Mutations in a nanobody designed against bacterial acylphosphatase

Target, bacterial acylphosphatase: MNARSIIVTGRVQGVGFRWFVLRRAKSLGLTGWVRNLPDGSVEVWAEGKEDILESLESLLKDGPSGSMVREVQSRKTQGTGRYHDFDITY

Starting nanobody, numbered sequentially: EVQLVESGGGLVQPGGSLTLSCAASGFTFSSYFMAWYRQAPGKKRELVAGVTTRGNTFYMDSVKGRFTISRDNAKNSVYLQMNSLRAEDTAVYYCAADRGYGPEPDYWGQGTLVTVSS

Predicted structure:
């Protein structure tokens, strides 16, 4: 089980970014979560197949209309297998 | 046949309240994310609020603290409680159902007009 721990910086809070991530991750069959961080960034934890995780990262670089993504920082890691859906957390 | 039918729109003064409702049929309601979008004259349709299949809620900053989204899976319905309304909230409000496929929601309602004027 592959996973990615992802930090997205830029104008990414208050612009529908978490809903964007949620929708795209669900359609890709990924599990995990997305949340806002206090520093203005968005954090994503995603589990699934490596090529699908790469697809999610590519989509995050564009973001939704109204956002401005400055950087997508990603770390490969081991998935837990404990998530059964993709949701917003806090 | 999928239907999303919004109701509850109308004319309200600034600071007032309205509750929008959306009744759904023709699909397995509990398996869809539900959301409200709005479109003001001359503007693009924008997300307002969403609720996941697990019941977690999402709000755009422009409405956070004033609007509350909720869903009732037993009644196949989603609601938007709108408080402290402002002129900039004037728009046609659309209910949307979404499994996340593609850039747009899977299904849209016909919309209900909310006008906030002094």
């Amino acid at each position: 089980m592959n996973a990615r721990s992802i930090i997205v910086t830029g104008r990414v809070q208050g612009v529908g970014f978490r809903w964007f991530v949620l929708r795209r991750a669900k359609s890709l069959g990924l599990t995990g979560w997305v949340r806002n961080l206090p520093d203005g960034s968005v954090e994503v934890w995603a589990e699934g197949k490596e090529d699908i995780l790469e697809s999610l990262e590519s989509l995050l670089k564009d973001g939704p209309s109204g956002s401005m993504v400055r950087e997508v920082q990603s770390r490969k890691t081991q998935g837990t297998g404990r998530y059964h859906d993709f949701d917003i957390t806090y | 046949e999928v239907q999303l039918v919004e109701s509850g729109g109308g004319l309200v003064q600034p600071g007032g309240s309205l509750t929008l409702s959306c009744a759904a049929s023709g699909f397995t309601f509990s398996s869809y994310f539900m959301a409200w979008y709005r479109q003001a004259p001359g503007k693009k349709r924008e997300l307002v609020a969403g609720v996941t299949t697990r019941g977690n809620t999402f709000y755009m900053d422009s409405v956070k603290g004033r609007f509350t989204i909720s869903r009732d899976n037993a009644k196949n319905s989603v609601y938007l409680q709108m408080n402290s309304l402002r002129a900039e909230d004037t728009a046609v409000y659309y209910c949307a159902a979404d499994r996340g496929y593609g850039p747009e929601p899977d299904y849209w309602g016909q919309g209900t007009l909310v006008t906030v004027s002094s």

All structures and effects on binding described here were computed rather than measured, and are at best plausible estimates.

The first trial combined F33D in CDR1 with F58Y in CDR2 and gave a predicted gain. Binder F33 had rested against target W19, L22 and K26, whereas aspartate kept the W19 contact and formed a salt bridge with K26. Tyrosine at 58 still lay against target G16, R18 and W19, and its hydroxyl added a hydrogen bond to the G16 backbone. Either new polar interaction could have helped, and both mutations were carried forward.

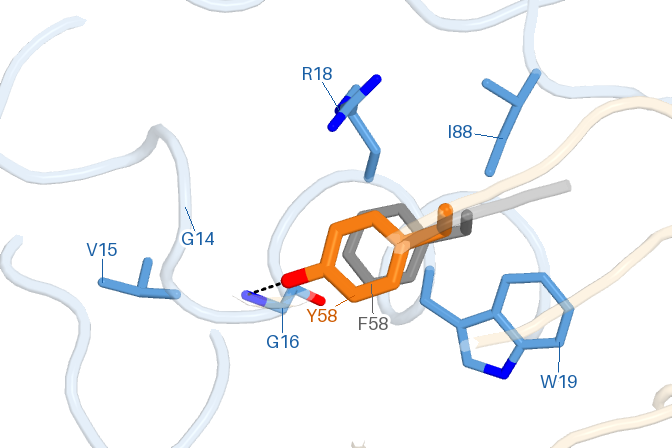
F58Y beside target G16, R18 and W19, with the old side chain in gray, the new one in orange and target residues in blue. The close-ups each come from a single predicted structure, whose polar contacts are dashed; the discussion ignores those that don't recur across predictions.

In trial 2, the CDR3 mutations R99D and E104Q produced a predicted loss against the running best. The nanobody adopted a different pose, without the hydrogen bond from its residue 104 backbone to target R23. Neither new side chain made more than a glancing contact.

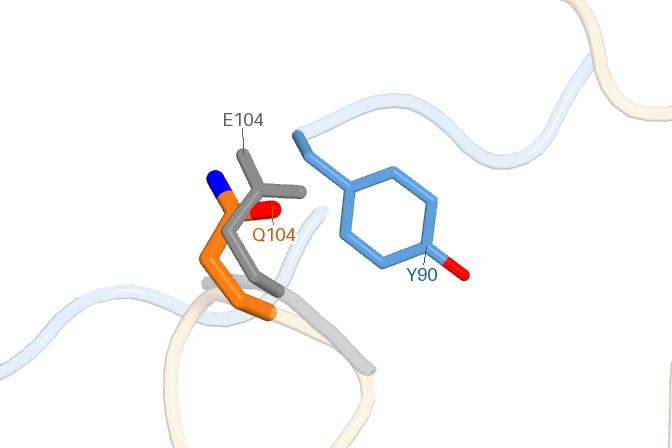
E104Q near target Y90, with the earlier binder superimposed on the new pose.

Trial 3 paired G50M in CDR2 with P103Y in CDR3, and the predicted loss was large. Binder G50 had sat just within reach of target W19, and the P103 backbone had hydrogen-bonded to target R23. The variant could not be placed reliably, so crowding near W19 or a reshaped CDR3 remained only possible explanations.

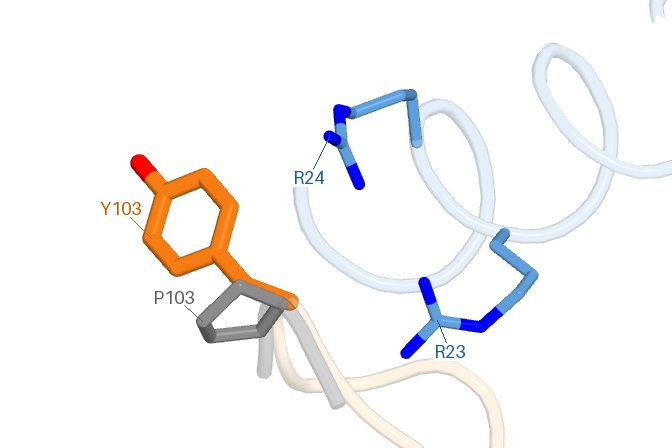
P103Y near target R23 and R24, with the variant superimposed on the earlier pose.

Y101R and D106E, both in CDR3, brought a predicted gain in trial 4 and were retained. Residue 101 only grazed target S27 before and after, and residue 106 had no consistent partner. Binder A35 gained a contact with target W19, but the contacts at the mutated positions did not explain the result.

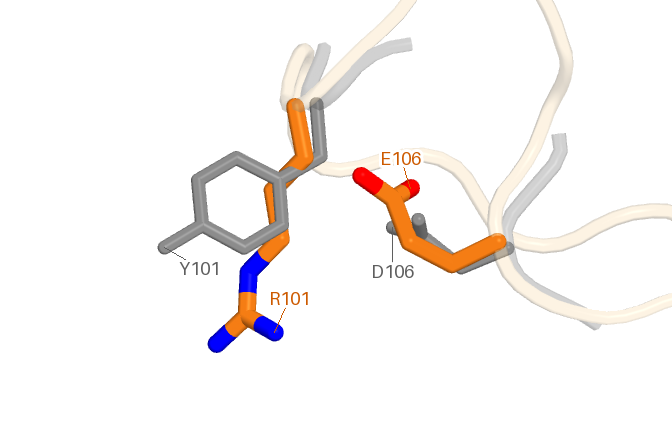
Y101R and D106E, with no target residue close enough to be drawn.

Trial 5 introduced D33E and the CDR2 mutation N56T, with a large predicted loss. Glutamate preserved the salt bridge to target K26. Threonine still hydrogen-bonded to target D87 but lacked the asparagine's bond to the I88 backbone. Binder T52 also lost its hold on D87, and binder D61 its backbone bond to target G14, suggesting that even conservative changes could disturb this polar network.

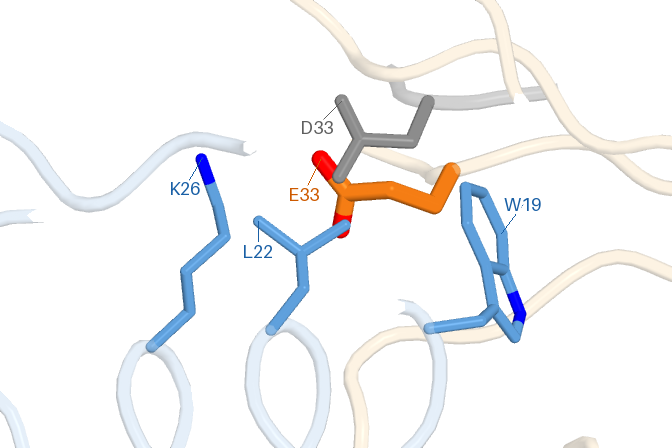
D33E beside target W19, L22 and K26.

In trial 6, R54Y in CDR2 and P103D led to a large predicted loss. Binder R54 had formed a salt bridge with target D85 and leaned on D87. In a shifted pose, the tyrosine met target K26 instead, and residue 103 left target R23 for S65. Binder D33 lost its salt bridge and T52 its bond to D87. Removing a positive charge beside two acidic residues may have contributed, as may losing the rigid proline.

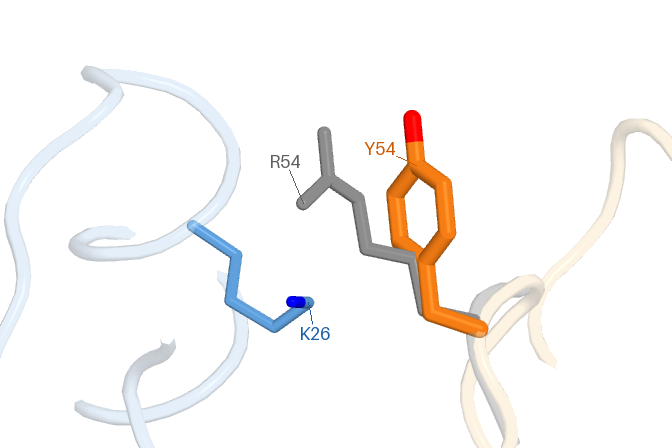
R54Y beside target K26, with the earlier binder superimposed on the new pose.

M34I in CDR1 and V51Y in CDR2 gave a predicted loss in trial 7. Both positions remained only marginally in touch with target W19, so the interface offered no clear explanation.

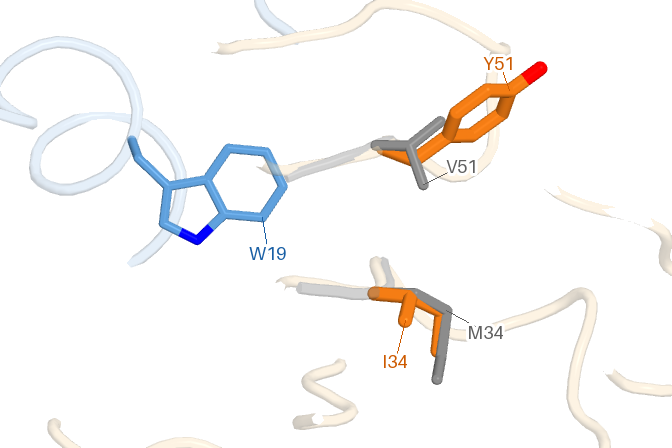
M34I and V51Y near target W19.

For trial 8, N56Y and the CDR3 mutation G100L, the predicted loss was large. Binder N56 had hydrogen-bonded to target D87 and I88, and G100 had shared a backbone bond with target S27. No dependable pose emerged, but a bulky tyrosine was unlikely to reproduce the small amide's two bonds.

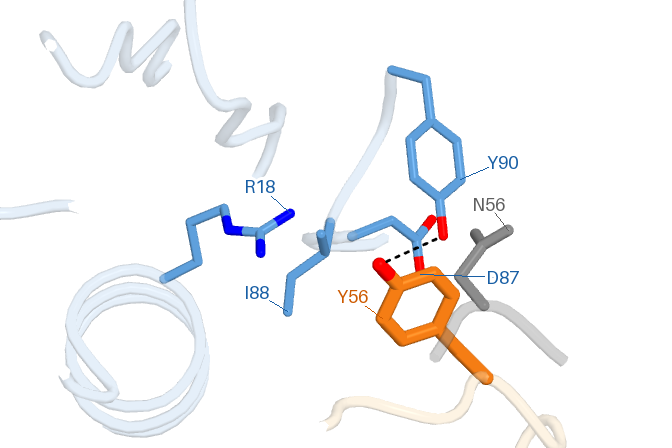
N56Y among target R18, D87, I88 and Y90.

Trial 9 combined G50M with G100D and resulted in a large predicted loss. The nanobody docked differently, with D100 far from its former partner, bonding to the target backbone at G14 to G16 and to N36, and forming a salt bridge with R18. Binder M50 merely brushed target I88 and Y90. Rich contacts at one residue apparently did not make up for leaving the earlier pose.

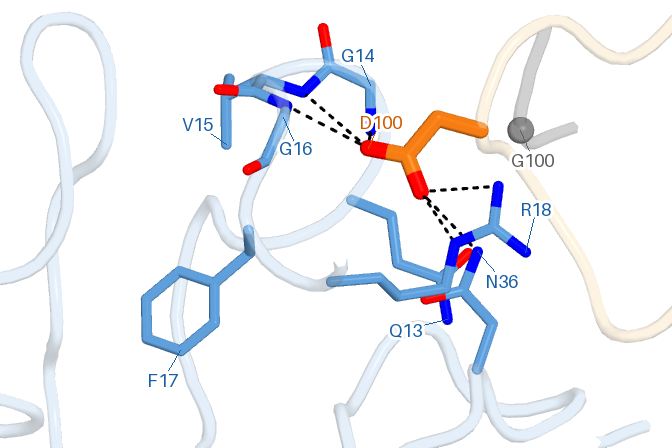
G100D near target G14 to G16, R18 and N36, with the earlier binder superimposed on the new pose.

The reversions Y58F and R101Y in trial 10 yielded a predicted loss. Phenylalanine kept the ring contacts with target G16, R18, W19 and I88 but could not hydrogen-bond to the V15 and G16 backbone. Residue 101 stayed peripheral, and binder A35 lost touch with W19. This was consistent with a useful hydroxyl at 58, although the two mutations were not separated.

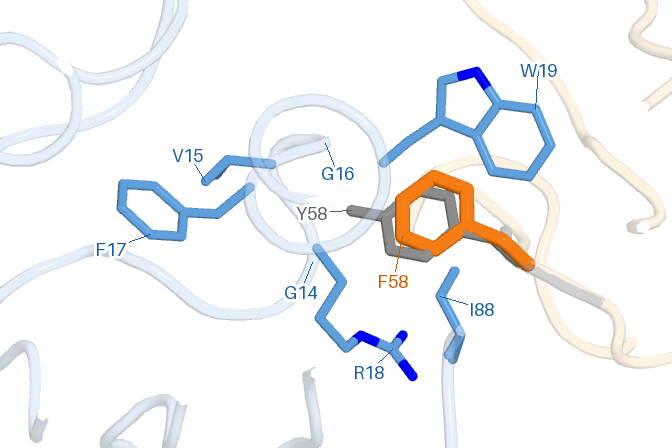
Y58F beside target V15, G16, R18, W19 and I88.

Trial 11 introduced G100R and G102W in CDR3, and the predicted gain was large. The glycines had offered only backbone hydrogen bonds, to target S27 and R23. Arginine now lay against target K26, while tryptophan nestled among F20, R23, R24 and L59, a helical surface whose hydrophobic groups and long arginine side chains suit a broad aromatic ring. Binder R101 gained a backbone bond to R23, and P105 replaced D98 in packing against it. Both mutations entered the running best.

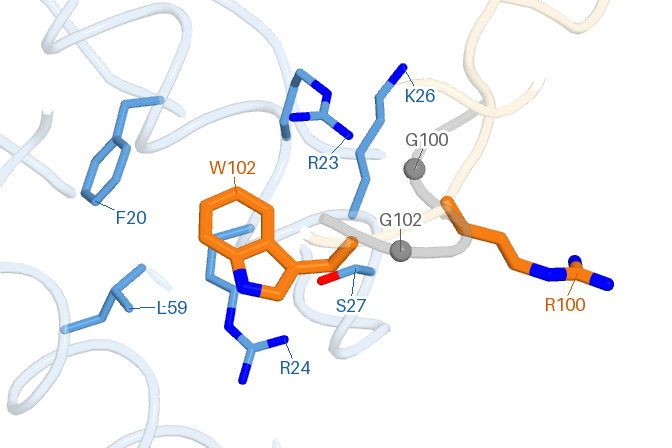
G102W and G100R against target F20, R23, R24, K26, S27 and L59.

R100Y and W102Y, in trial 12, caused a large predicted loss. Tyrosine at 100 spread across target R23, K26 and S27, but tyrosine at 102 made only a backbone bond to R23, leaving F20, R24 and L59. Binder R101 and P105 also lost their R23 contacts. The smaller ring seemed unable to stand in for tryptophan.

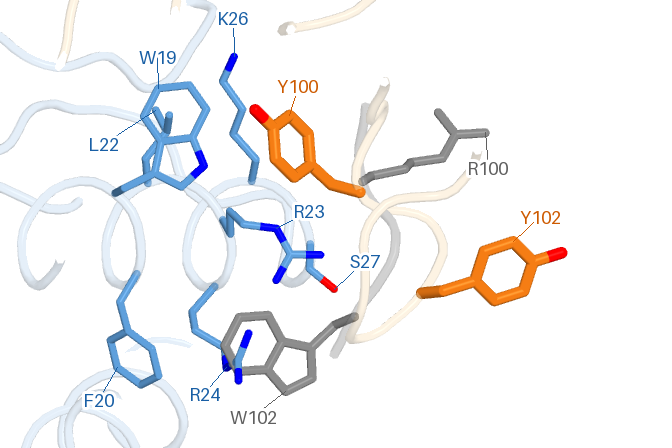
R100Y and W102Y near target F20, R23, R24, K26 and S27.

Trial 13, with D33K and Y58R, showed a large predicted loss, and the binding mode became uncertain. In the earlier pose, lysine would have faced target K26 in place of a salt bridge, and arginine would have replaced the ring beside target R18. Charge repulsion was plausible at both sites.

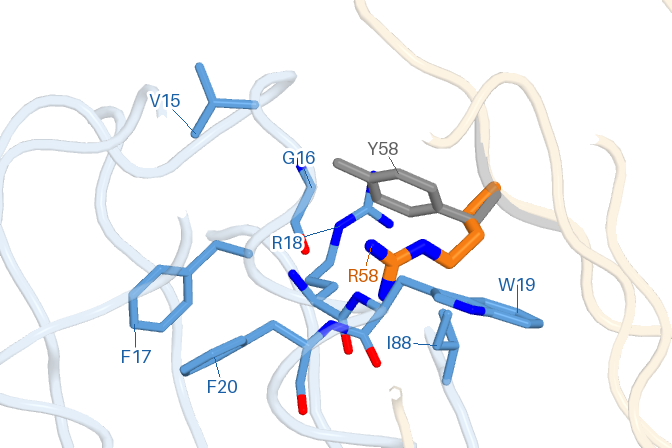
Y58R near target G16, R18, W19 and I88, with the variant superimposed on the earlier pose.

In trial 14, Y58F and W102G gave a large predicted loss. Residue 58 again lost its bond to the target G16 backbone, and glycine at 102 traded all the tryptophan's packing for a backbone bond to target R23. The loss exceeded that of trial 10, which also included Y58F, pointing tentatively to the missing tryptophan.

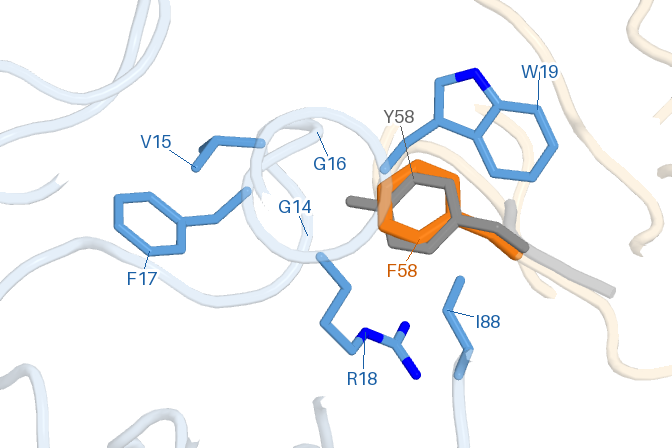
Y58F among target G16, R18, W19 and I88.

D33Y and G50Y together brought a large predicted loss in trial 15. No trustworthy placement was found. Tyrosine at 33 could not have kept the salt bridge to target K26, and two added rings may have crowded target W19.

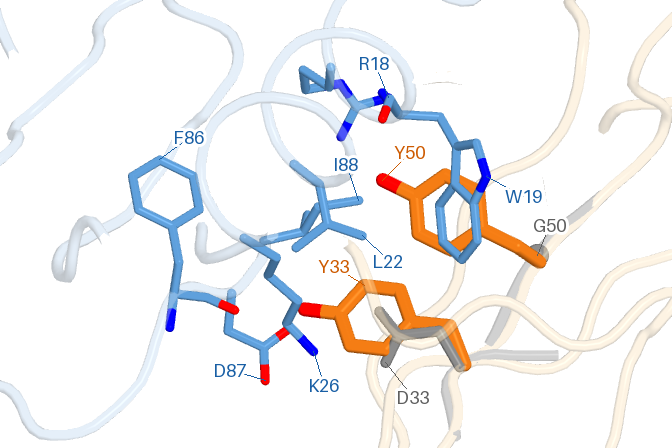
D33Y and G50Y near target W19, L22 and K26, with the variant superimposed on the earlier pose.

Trial 16 combined N56L with Y58K, for a large predicted loss and an unresolved pose. Leucine lacked the amide that had bonded to target D87 and I88. Lysine removed the ring from target W19 and would have brought a positive charge near R18, so either mutation could have been responsible.

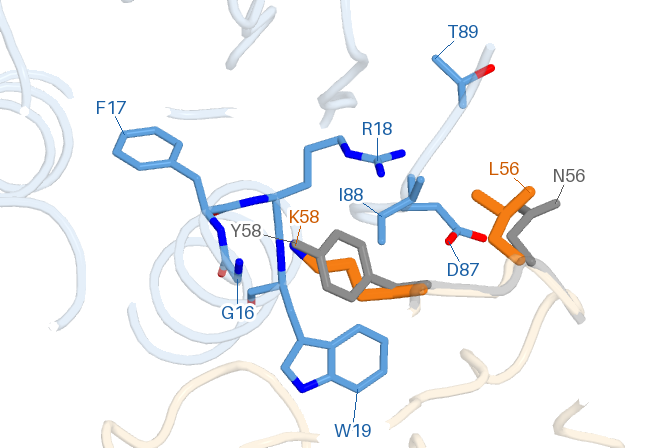
Y58K and N56L near target R18, W19, D87 and I88, with the variant superimposed on the earlier pose.

In trial 17, T57Y in CDR2 and W102S produced a large predicted loss. Residue 57 kept its backbone bond to target Y90, whereas serine at 102 only skimmed target R23 and S27. Binder R101 and E104 also lost their backbone bonds to R23, suggesting that the tryptophan had helped position the surrounding loop.

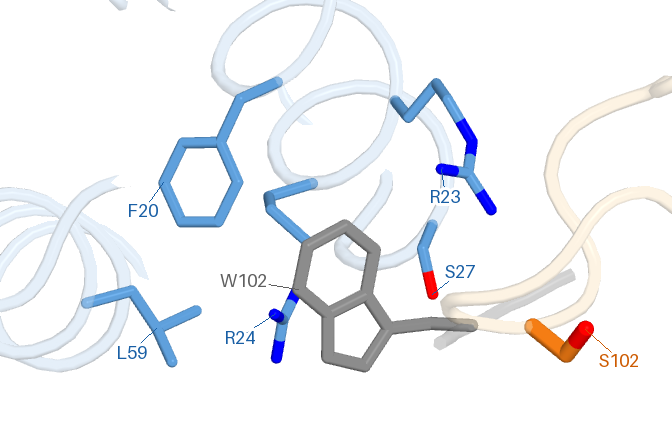
W102S near target F20, R23, R24, S27 and L59.

The best design overall came from trial 11 and carried F33D, F58Y, G100R, Y101R, G102W and D106E. It had a confidently modelled interface and a large predicted gain over the start.

Final nanobody: EVQLVESGGGLVQPGGSLTLSCAASGFTFSSYDMAWYRQAPGKKRELVAGVTTRGNTYYMDSVKGRFTISRDNAKNSVYLQMNSLRAEDTAVYYCAADRRRWPEPEYWGQGTLVTVSS

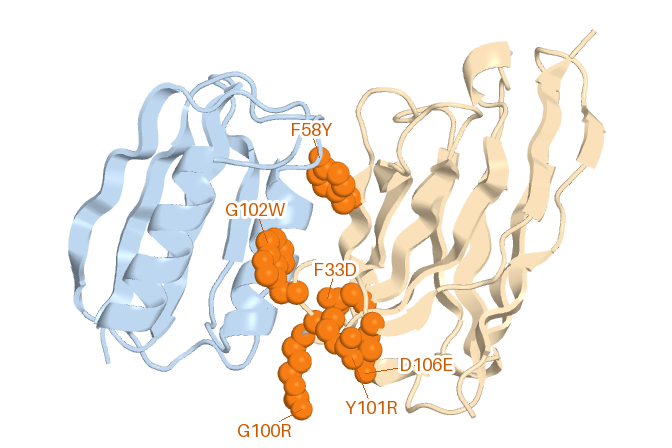
The final complex, with the target in pale blue, the nanobody in pale orange and side chains that differ from the start as orange spheres.

Although mutations were always tested in pairs, the predictions favored two aromatic anchors on the binder: tryptophan at 102 against target F20, R23, R24 and L59, and tyrosine at 58 against target R18 and W19, with its hydroxyl reaching the G16 backbone. They also favored a short acidic side chain at 33 opposite target K26, binder T52, R54 and N56 around target D87, and a CDR3 that held target R23 through backbone bonds and a salt bridge from D98. Arginine at 100 accompanied the largest predicted gain. The predictions disfavored variants with bulky residues at 50, positive charges at 33 and 58, replacements of N56 or P103, or anything smaller than tryptophan at 102.